The target is a gamma-glutamylcyclotransferase AIG2-like domain-containing protein.

Target sequence: MTKEVLVATYGSLRSGQANYHVNSRAGGESIGEGWTCKEYQLGRYRGAYFPVVTLGNPVSQVRVEVFKTTEDGLHGPYDALEGFPSFYNRTQVPVRMDDGTEVMAWIYHIERNDVASEVVKHGDWVKHLDNM

Starting nanobody, numbered sequentially along the chain: QVQLQESGGGLVQAGGSLRLSCAASGSVFEIFNAGWYRQAPGKQRELVAHSFFGGGTNYADSVKGRFTISRDNAKNTVYLQMNSLKPEDTAVYYCNAYVADYDGYYGSYWGQGTQVTVSS

Co-folded model of the target and the binder:
């Protein structure tokens, strides 16, 4: 029996973004978009071109695309891309999907709130990039 | 199987420079995230510099402006250029890298460490 694993992505793994191809390496298939049920801080990782979520300074719900994968996909390509556990941690959080359902999905984040700059008040990194 | 090997450590006078190398060997298809960590006696291991997959870097505040991480994907090697060294930089430096092999296996690997000693 294969356990279903969901990954909530908010940055380069999303459709149309630079690392979208890593989803297929992980056997990940999109089940759609949604918003995290709780508020977090979404911003640019200090010194980088990609976003980070931090848990300690809630600002907004975070726009995510959720991918269904396997344990091997999570522990392999997703963890490798995100650097878990050396750089990022991950936590399961509730996500309200656009179709109205709620799911529990892994979200990658950092504990230190000071690593985020250019906080994205509306919570959608892709929309943020479009307005730049 | 993938192995990481650090080199370039040693004894240096304060104000000097060293360049550390971390060579990945074995079935290395692609290096994802990689970074340098250090641990002084009696202290916790700390991040020094990180090189993200797809670009981007991050540095500990204590080394910003003095240290530069870089990589050469053709050689499967990650570097740490350490300039303006201080006695407080004395530590064992460890390399960490996430590697995809040619069989599609992903792993996180650590090197054995290389000693850096900065004398006043």
């Amino acid at each position: 029996m294969t356990k279903e694993v969901l990954v909530a992505t908010y940055g380069s793994l999303r459709s149309g973004q630079a690392n979208y191809h890593v989803n297929s390496r992980a056997g990940g298939e999109s089940i759609g978009e949604g918003w995290t049920c709780k508020e977090y801080q979404l911003g640019r990782y200090r010194g980088a071109y990609f976003p980070v979520v931090t848990l300690g300074n809630p600002v907004s719900q975070v726009r995510v695309e959720v991918f269904k994968t396997t344990e091997d996909g999570l522990h392999g390509p997703y963890d490798a891309l995100e650097g878990f556990p050396s750089f990022y941690n991950r936590t399961q959080v509730p996500v309200r999907m656009d179709d109205g359902t709620e799911v529990m999905a892994w979200i990658y984040h950092i504990e230190r709130n000071d690593v985020a700059s250019e906080v994205v008040k509306h919570g959608d990194w892709v929309k943020h990039l479009d307005n730049m | 199987q993938v192995q990481l090997q650090e080199s370039g450590g040693g004894l240096v006078q304060a104000g000097g420079s060293l360049r550390l190398s971390c060579a990945a060997s074995g079935s290395v298809f692609e290096i994802f995230n990689a970074g340098w960590y250090r641990q002084a006696p009696g202290k916790q291991r700390e991040l020094v510099a990180h090189s993200f997959f797809g670009g981007g870097t991050n540095y500990a505040d204590s080394v910003k402006g003095r240290f530069t991480i870089s990589r050469d994907n053709a050689k499967n090697t990650v570097y740490l250029q350490m300039n303006s060294l201080k006695p407080e930089d004395t530590a064992v430096y460890y390399c960490n890298a996430y590697v995809a092999d040619y069989d599609g296996y992903y792993g996180s690997y650590w090197g054995q460490g290389t000693q850096v000693t900065v004398s006043s």

Nothing here is measured: all structures and effects on binding are computed predictions.

## Mutant 1: position 55

The first mutation is G to L at position 55, in the binder's CDR2, where glycine has no lasting contact with the target. The mutant is predicted to bind more tightly and becomes the best design so far. Leucine rests against target S12 and F50, and the backbone of binder F53 gains a hydrogen bond to target N19. The added side chain probably helps by covering unused surface.

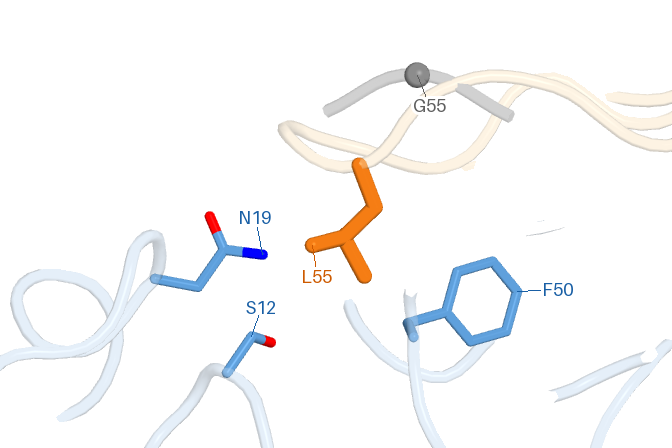
G to L at position 55, with the old residue gray, the new one orange and target S12, N19 and F50 blue. Dashes in these pictures mark polar contacts in a single prediction; the description keeps to bonds found in a majority of the models.

## Mutant 2: positions 30 and 98

E to D at position 30 shortens the salt-bridge partner of target R25. Y to L at position 98 removes a ring that touches target A80 and hydrogen-bonds to G83, F84 and S86. The pair ranks far lower and is dropped. No reliable binding geometry emerges, so shorter reach and lost polarity remain possible causes that cannot be separated.

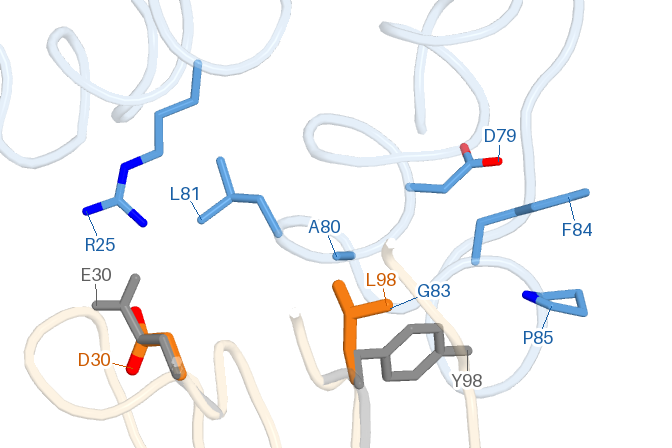
Y to L at position 98 and E to D at position 30, overlaid on the earlier pose near target R25, A80 and F84.

## Mutant 3: position 98

Y to N at position 98 replaces the same tyrosine, which lies along target A80, G83, F84 and S86. This is computed to be favorable and is kept. Asparagine still touches target A80 and G83 and bonds to the F84 backbone. Binder N33 gains a hydrogen bond to the target A80 backbone, and binder S108 gains one to target S86, while binder F32, H50 and D61 lose contacts. The smaller amide may let neighboring polar groups settle against the target.

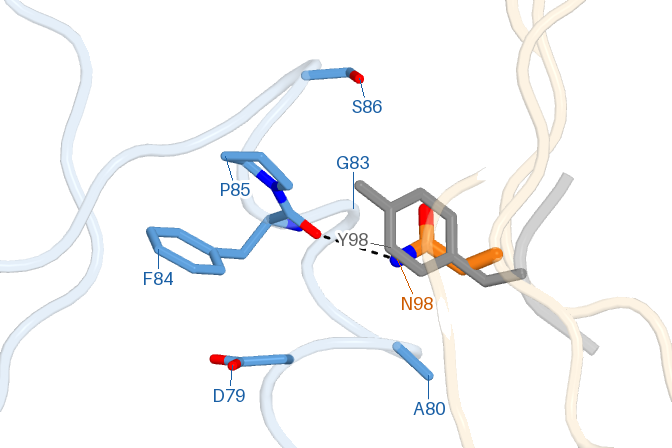
Y to N at position 98, beside target A80, G83, F84 and S86.

## Mutant 4: positions 32, 55 and 96

This mutant combines F to I at position 32, L to I at position 55 and N to Q at position 96. On the target, the phenylalanine touches R25 and A80, the leucine touches S12 and F50, and the asparagine hydrogen-bonds to S86. The result is expected to be a much weaker binder and is set aside. Binder I32 meets target A80 and L81, but binder I55 only grazes target N19, and binder Q96 touches target S86 without bonding. Similar chemistry in different shapes appears to spoil the fit.

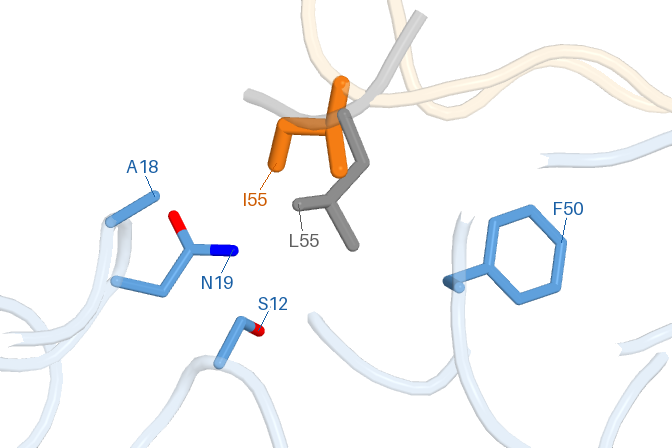
L to I at position 55, with target S12, A18, N19 and F50.

## Mutant 5: position 108

S to R at position 108 replaces a small hydrogen-bond partner of target S86. The mutation is predicted to be severely damaging, so serine stays. The mutant has no dependable placement on the target; a long, charged side chain may be hard to accommodate beside this loop.

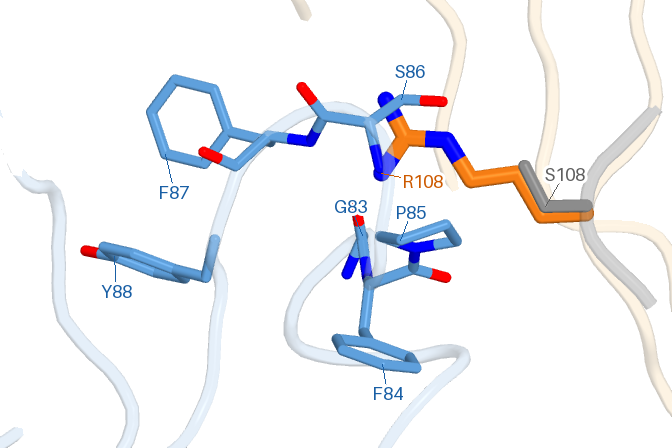
S to R at position 108, overlaid on the earlier pose near target F84, P85 and S86.

## Mutant 6: position 106

Y to E at position 106 alters a CDR3 residue lying against target G76, P77 and A80. The mutant is predicted to bind far more weakly and is discarded. Its contacts are uncertain. Those small helical residues offer a largely nonpolar surface, which plausibly suits a ring much better than a carboxylate that must shed water to approach.

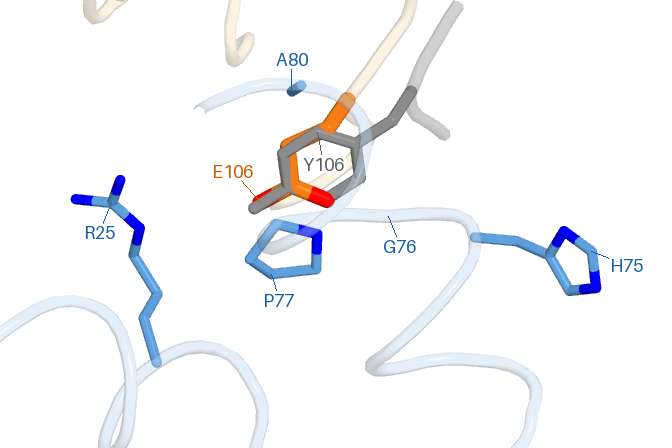
Y to E at position 106, with target G76, P77 and A80.

## Mutant 7: positions 52 and 58

F to L at position 52 changes a contact with target F50 and F87, and N to V at position 58 changes one with target Y45. The pair ranks higher, and both mutations are carried forward. Leucine keeps the phenylalanine's partners, valine spans target Y45, F50 and F87, and binder H50 regains contact with target F87. Better nonpolar coverage of this aromatic patch seems to outweigh the loss of the hydrogen bonds recently gained by binder N33 and S108.

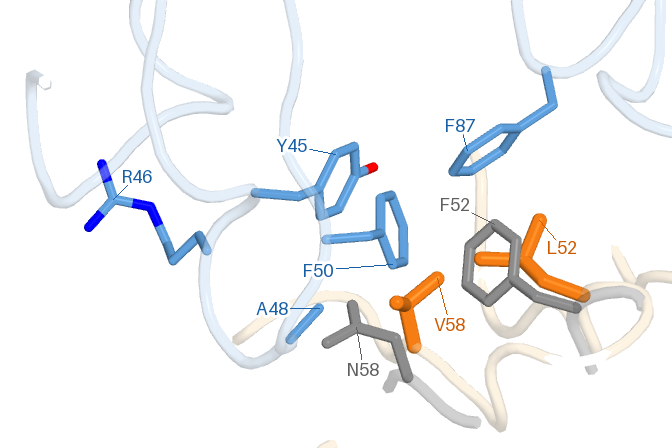
N to V at position 58 and F to L at position 52, facing target Y45, F50 and F87.

## Mutant 8: positions 30, 53, 55 and 106

The mutations are E to D at position 30, F to M at position 53, L to I at position 55 and Y to I at position 106. The old residues engage, respectively, target R25; N19, V22 and L81; S12 and F50; and G76, P77 and A80. The combination is computed to be strongly unfavorable and is not retained. With no trustworthy complex and so many sites disturbed, no single mutation can be blamed.

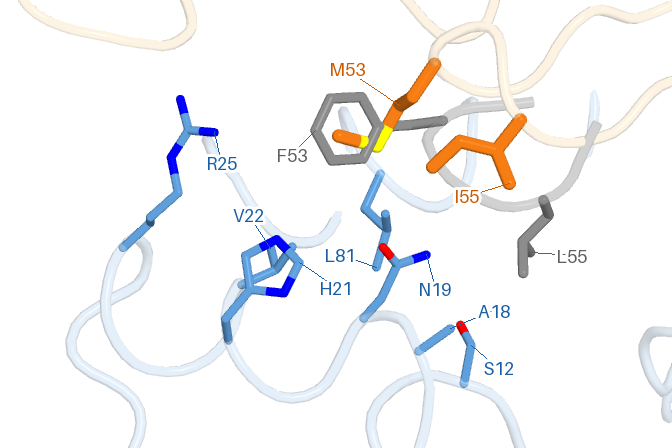
F to M at position 53 and L to I at position 55, overlaid on the earlier pose near target S12, N19, V22 and L81.

## Mutant 9: position 33

N to L at position 33 removes an amide that touches target G83 and hydrogen-bonds to the L81 backbone. The mutant ranks far below the best design so far, and asparagine remains. Leucine contacts target G83 and F87, but its side chain cannot form hydrogen bonds. Since the two residues are similar in size, the site probably needs a well-placed polar group.

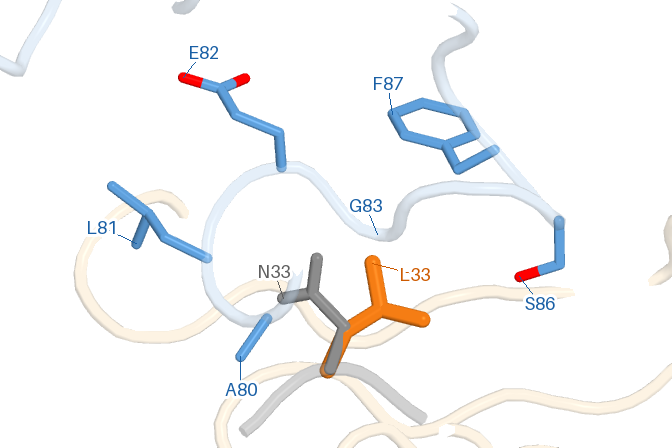
N to L at position 33, beside target L81, G83 and F87.

## Mutant 10: positions 33 and 55

N to Q at position 33 lengthens the amide bonded to target L81, while L to Y at position 55 enlarges the residue on target S12 and F50. Much weaker binding is predicted, and neither is kept. Glutamine bonds to the target backbone at A80 and L81, and tyrosine adds contacts with target N19 and Y49. Binder F53, however, loses its hold on target N19 and L81, suggesting that the extra bulk displaces a neighbor.

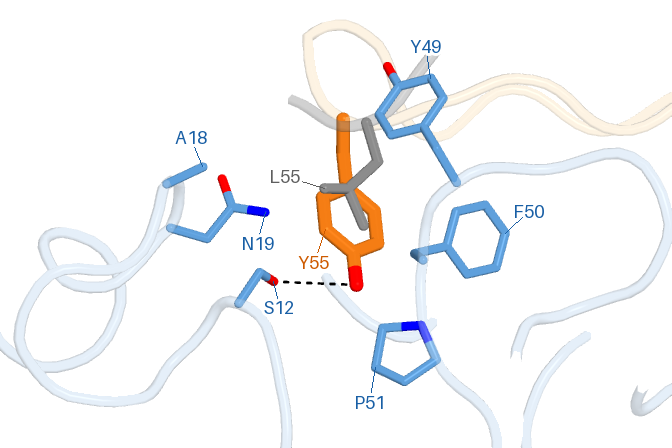
L to Y at position 55, with target S12, N19, Y49 and F50.

## Mutant 11: positions 54, 55 and 99

G to I at position 54 comes with L to G at position 55 and V to I at position 99. The old glycine only brushes target A18 and N19, the leucine touches target S12 and F50, and the valine has no stable partner. The set is predicted to be advantageous and is adopted, undoing the first mutation. Binder I54 lies against target L13 and N19, and binder N33 recovers its bond to target A80. Position 55 now makes little contact, and position 99 still has no steady partner. Moving the hydrophobic side chain along the loop may give it a better seat, though its effect is not isolated.

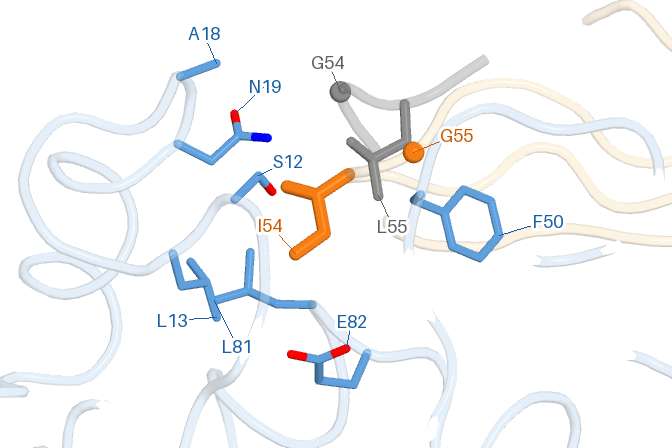
G to I at position 54 and L to G at position 55, near target L13, N19 and F50.

## Mutant 12: positions 32, 33, 106 and 108

F to H at position 32 and N to R at position 33 alter residues that together engage target R25, A80, L81 and G83. Y to F at position 106 and S to T at position 108 alter the ring on target G76, P77 and A80 and a faint contact around target P85. The mutant ranks far lower and is abandoned. It sits differently on the target: binder H32 and F106 move to target F87, while binder R33 and T108 find no steady partner. The original arrangement apparently cannot absorb these changes together.

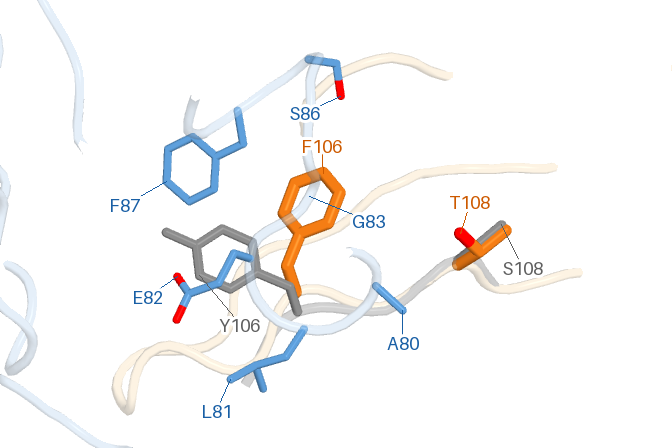
Y to F at position 106 and S to T at position 108, with the old binder overlaid on the new pose near target L81, G83 and F87.

## Mutant 13: positions 52, 100, 102 and 105

L to Y at position 52 changes a residue touching target F50 and F87. It is joined by A to S at position 100, Y to T at position 102 and Y to R at position 105, all at CDR3 sites without persistent target contact. The mutant is expected to be a stronger binder and becomes the best design so far. Binder Y52 keeps the leucine's partners, reaches target Y88 and hydrogen-bonds to target E82. The binder I54 backbone also bonds to target N19. A ring with a polar tip plausibly suits this mixed site, although the CDR3 mutations, still out of contact, could contribute indirectly.

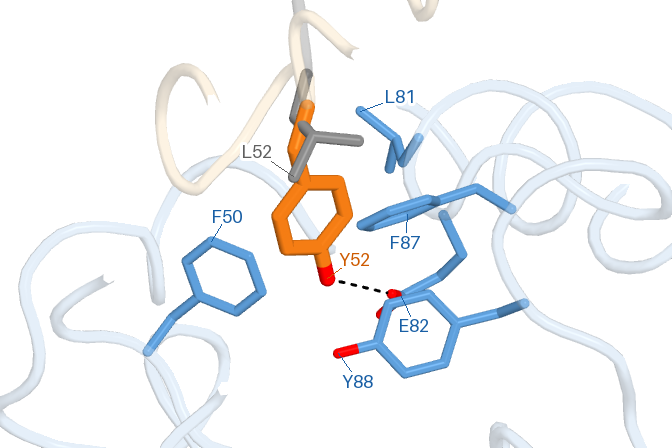
L to Y at position 52, among target F50, E82, F87 and Y88.

## Mutant 14: positions 32, 52, 53 and 98

Here the mutations are F to L at position 32, Y to E at position 52, F to Y at position 53 and N to Y at position 98. The old residues meet, respectively, target R25, A80 and L81; the aromatic patch and E82; L81; and A80, G83 and F84. The set is computed to be highly unfavorable and is rejected. Both new tyrosines add hydrogen bonds, but binder L32 retains only target A80, and binder E52 only target F50. Lost packing and a negative charge near target E82 are likely costs.

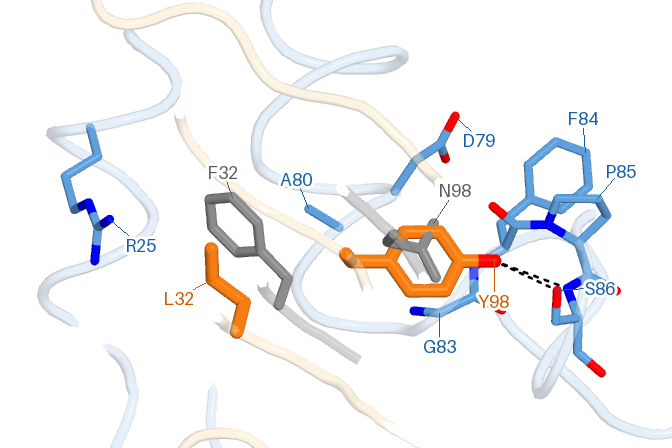
N to Y at position 98 and F to L at position 32, with target R25, A80, F84 and S86.

## Mutant 15: positions 29, 52 and 53

F to D at position 29, which has no regular target contact, accompanies Y to D at position 52 and F to Y at position 53. The old tyrosine bonds to target E82 amid the aromatic patch, and binder F53 touches target L81. The mutant is predicted to bind much more weakly and is dropped. Its orientation is unresolved, but aspartate at position 52 would be expected to cover less surface and repel target E82.

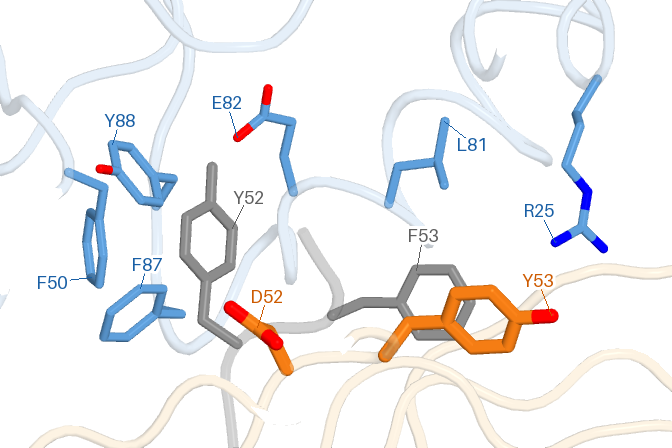
Y to D at position 52 and F to Y at position 53, overlaid on the earlier pose near target F50, L81, E82 and F87.

## Mutant 16: positions 30, 52, 55 and 98

This mutant carries E to G at position 30, Y to H at position 52, G to L at position 55 and N to I at position 98. On the target, the old residues respectively pair with R25, bond to E82, skim F50 and bond to the F84 backbone. The combination is predicted to be very damaging and is not kept. No credible complex is available to explain it, though glycine and isoleucine cannot supply the polar side-chain interactions they replace.

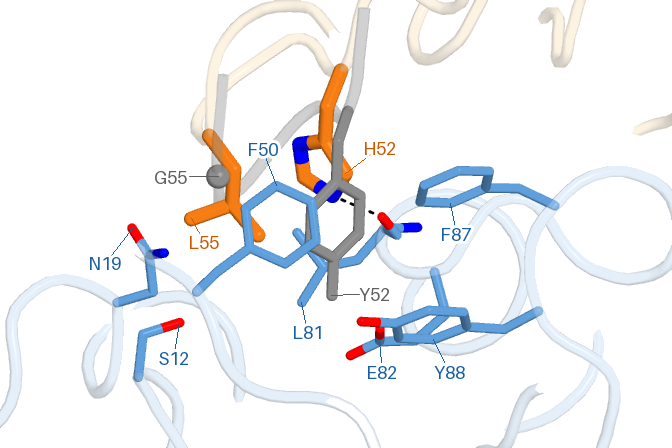
Y to H at position 52 and G to L at position 55, with target S12, F50, E82 and F87.

## Mutant 17: positions 52 and 98

Y to D at position 52 removes the ring against target F50, E82, F87 and Y88, and N to H at position 98 replaces the amide bonded to target F84. The pair ranks far lower, leaving the best design so far unchanged. The new contacts cannot be assigned. An acid near target E82 is again suspect, but histidine may share responsibility.

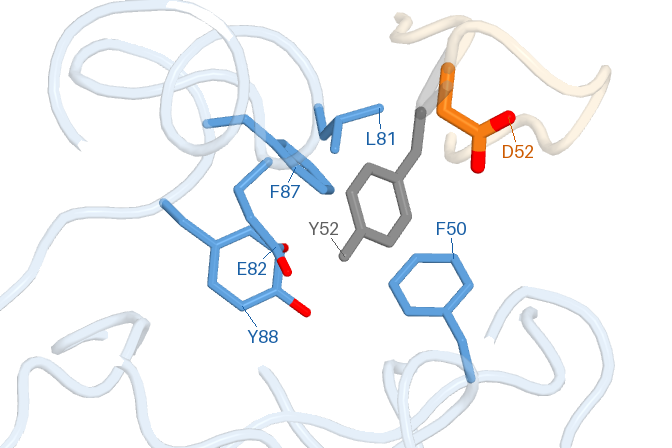
Y to D at position 52, overlaid on the earlier pose among target F50, E82, F87 and Y88.

## What the predictions favor

Mutant 13 is the best design overall and is predicted to bind far more tightly than the starting nanobody. It differs from the start by carrying Y52, I54, V58, N98, I99, S100, T102 and R105.

Final sequence: QVQLQESGGGLVQAGGSLRLSCAASGSVFEIFNAGWYRQAPGKQRELVAHSYFIGGTVYADSVKGRFTISRDNAKNTVYLQMNSLKPEDTAVYYCNANISDTDGRYGSYWGQGTQVTVSS

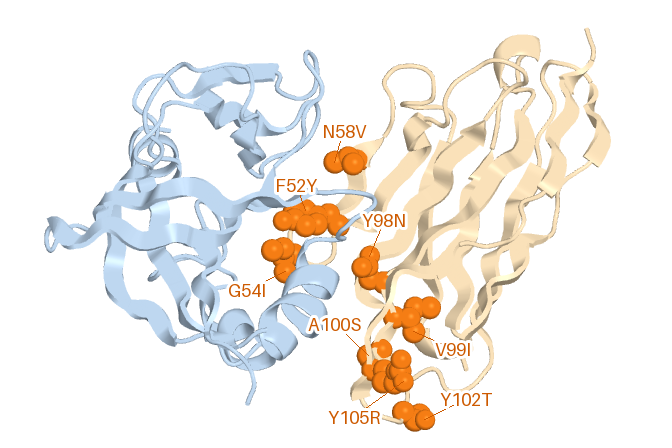
The final complex, with the target pale blue, the binder pale orange and the side chains that differ from the start as orange spheres.

The predictions favor nonpolar cover for the target's aromatic patch of Y45, F50, F87 and Y88. Binder Y52 and V58 provide it, supported by L47 and H50, and the tyrosine also bonds to target E82. Nearby, isoleucine at binder position 54 covers target L13 and N19, with glycine beside it at position 55.

Along target A80 to S86, the preference is for compact hydrogen-bonding groups: asparagines at binder positions 33, 96 and 98, aided by framework Y37. The favored design also keeps rings at binder positions 32, 53 and 106 against the target's helical surface from G76 to L81, and a glutamate at position 30 to reach target R25.

The clearest things to avoid in the binder are leucine at position 33, glutamate at position 106 and arginine at position 108, each predicted to be very damaging alone. Acids at position 52 and shorter residues at position 30 also look unfavorable, though they appear only in combinations. Extra contacts are not sufficient in themselves: at position 98, the predictions prefer a small amide to a tyrosine that touches more of the target.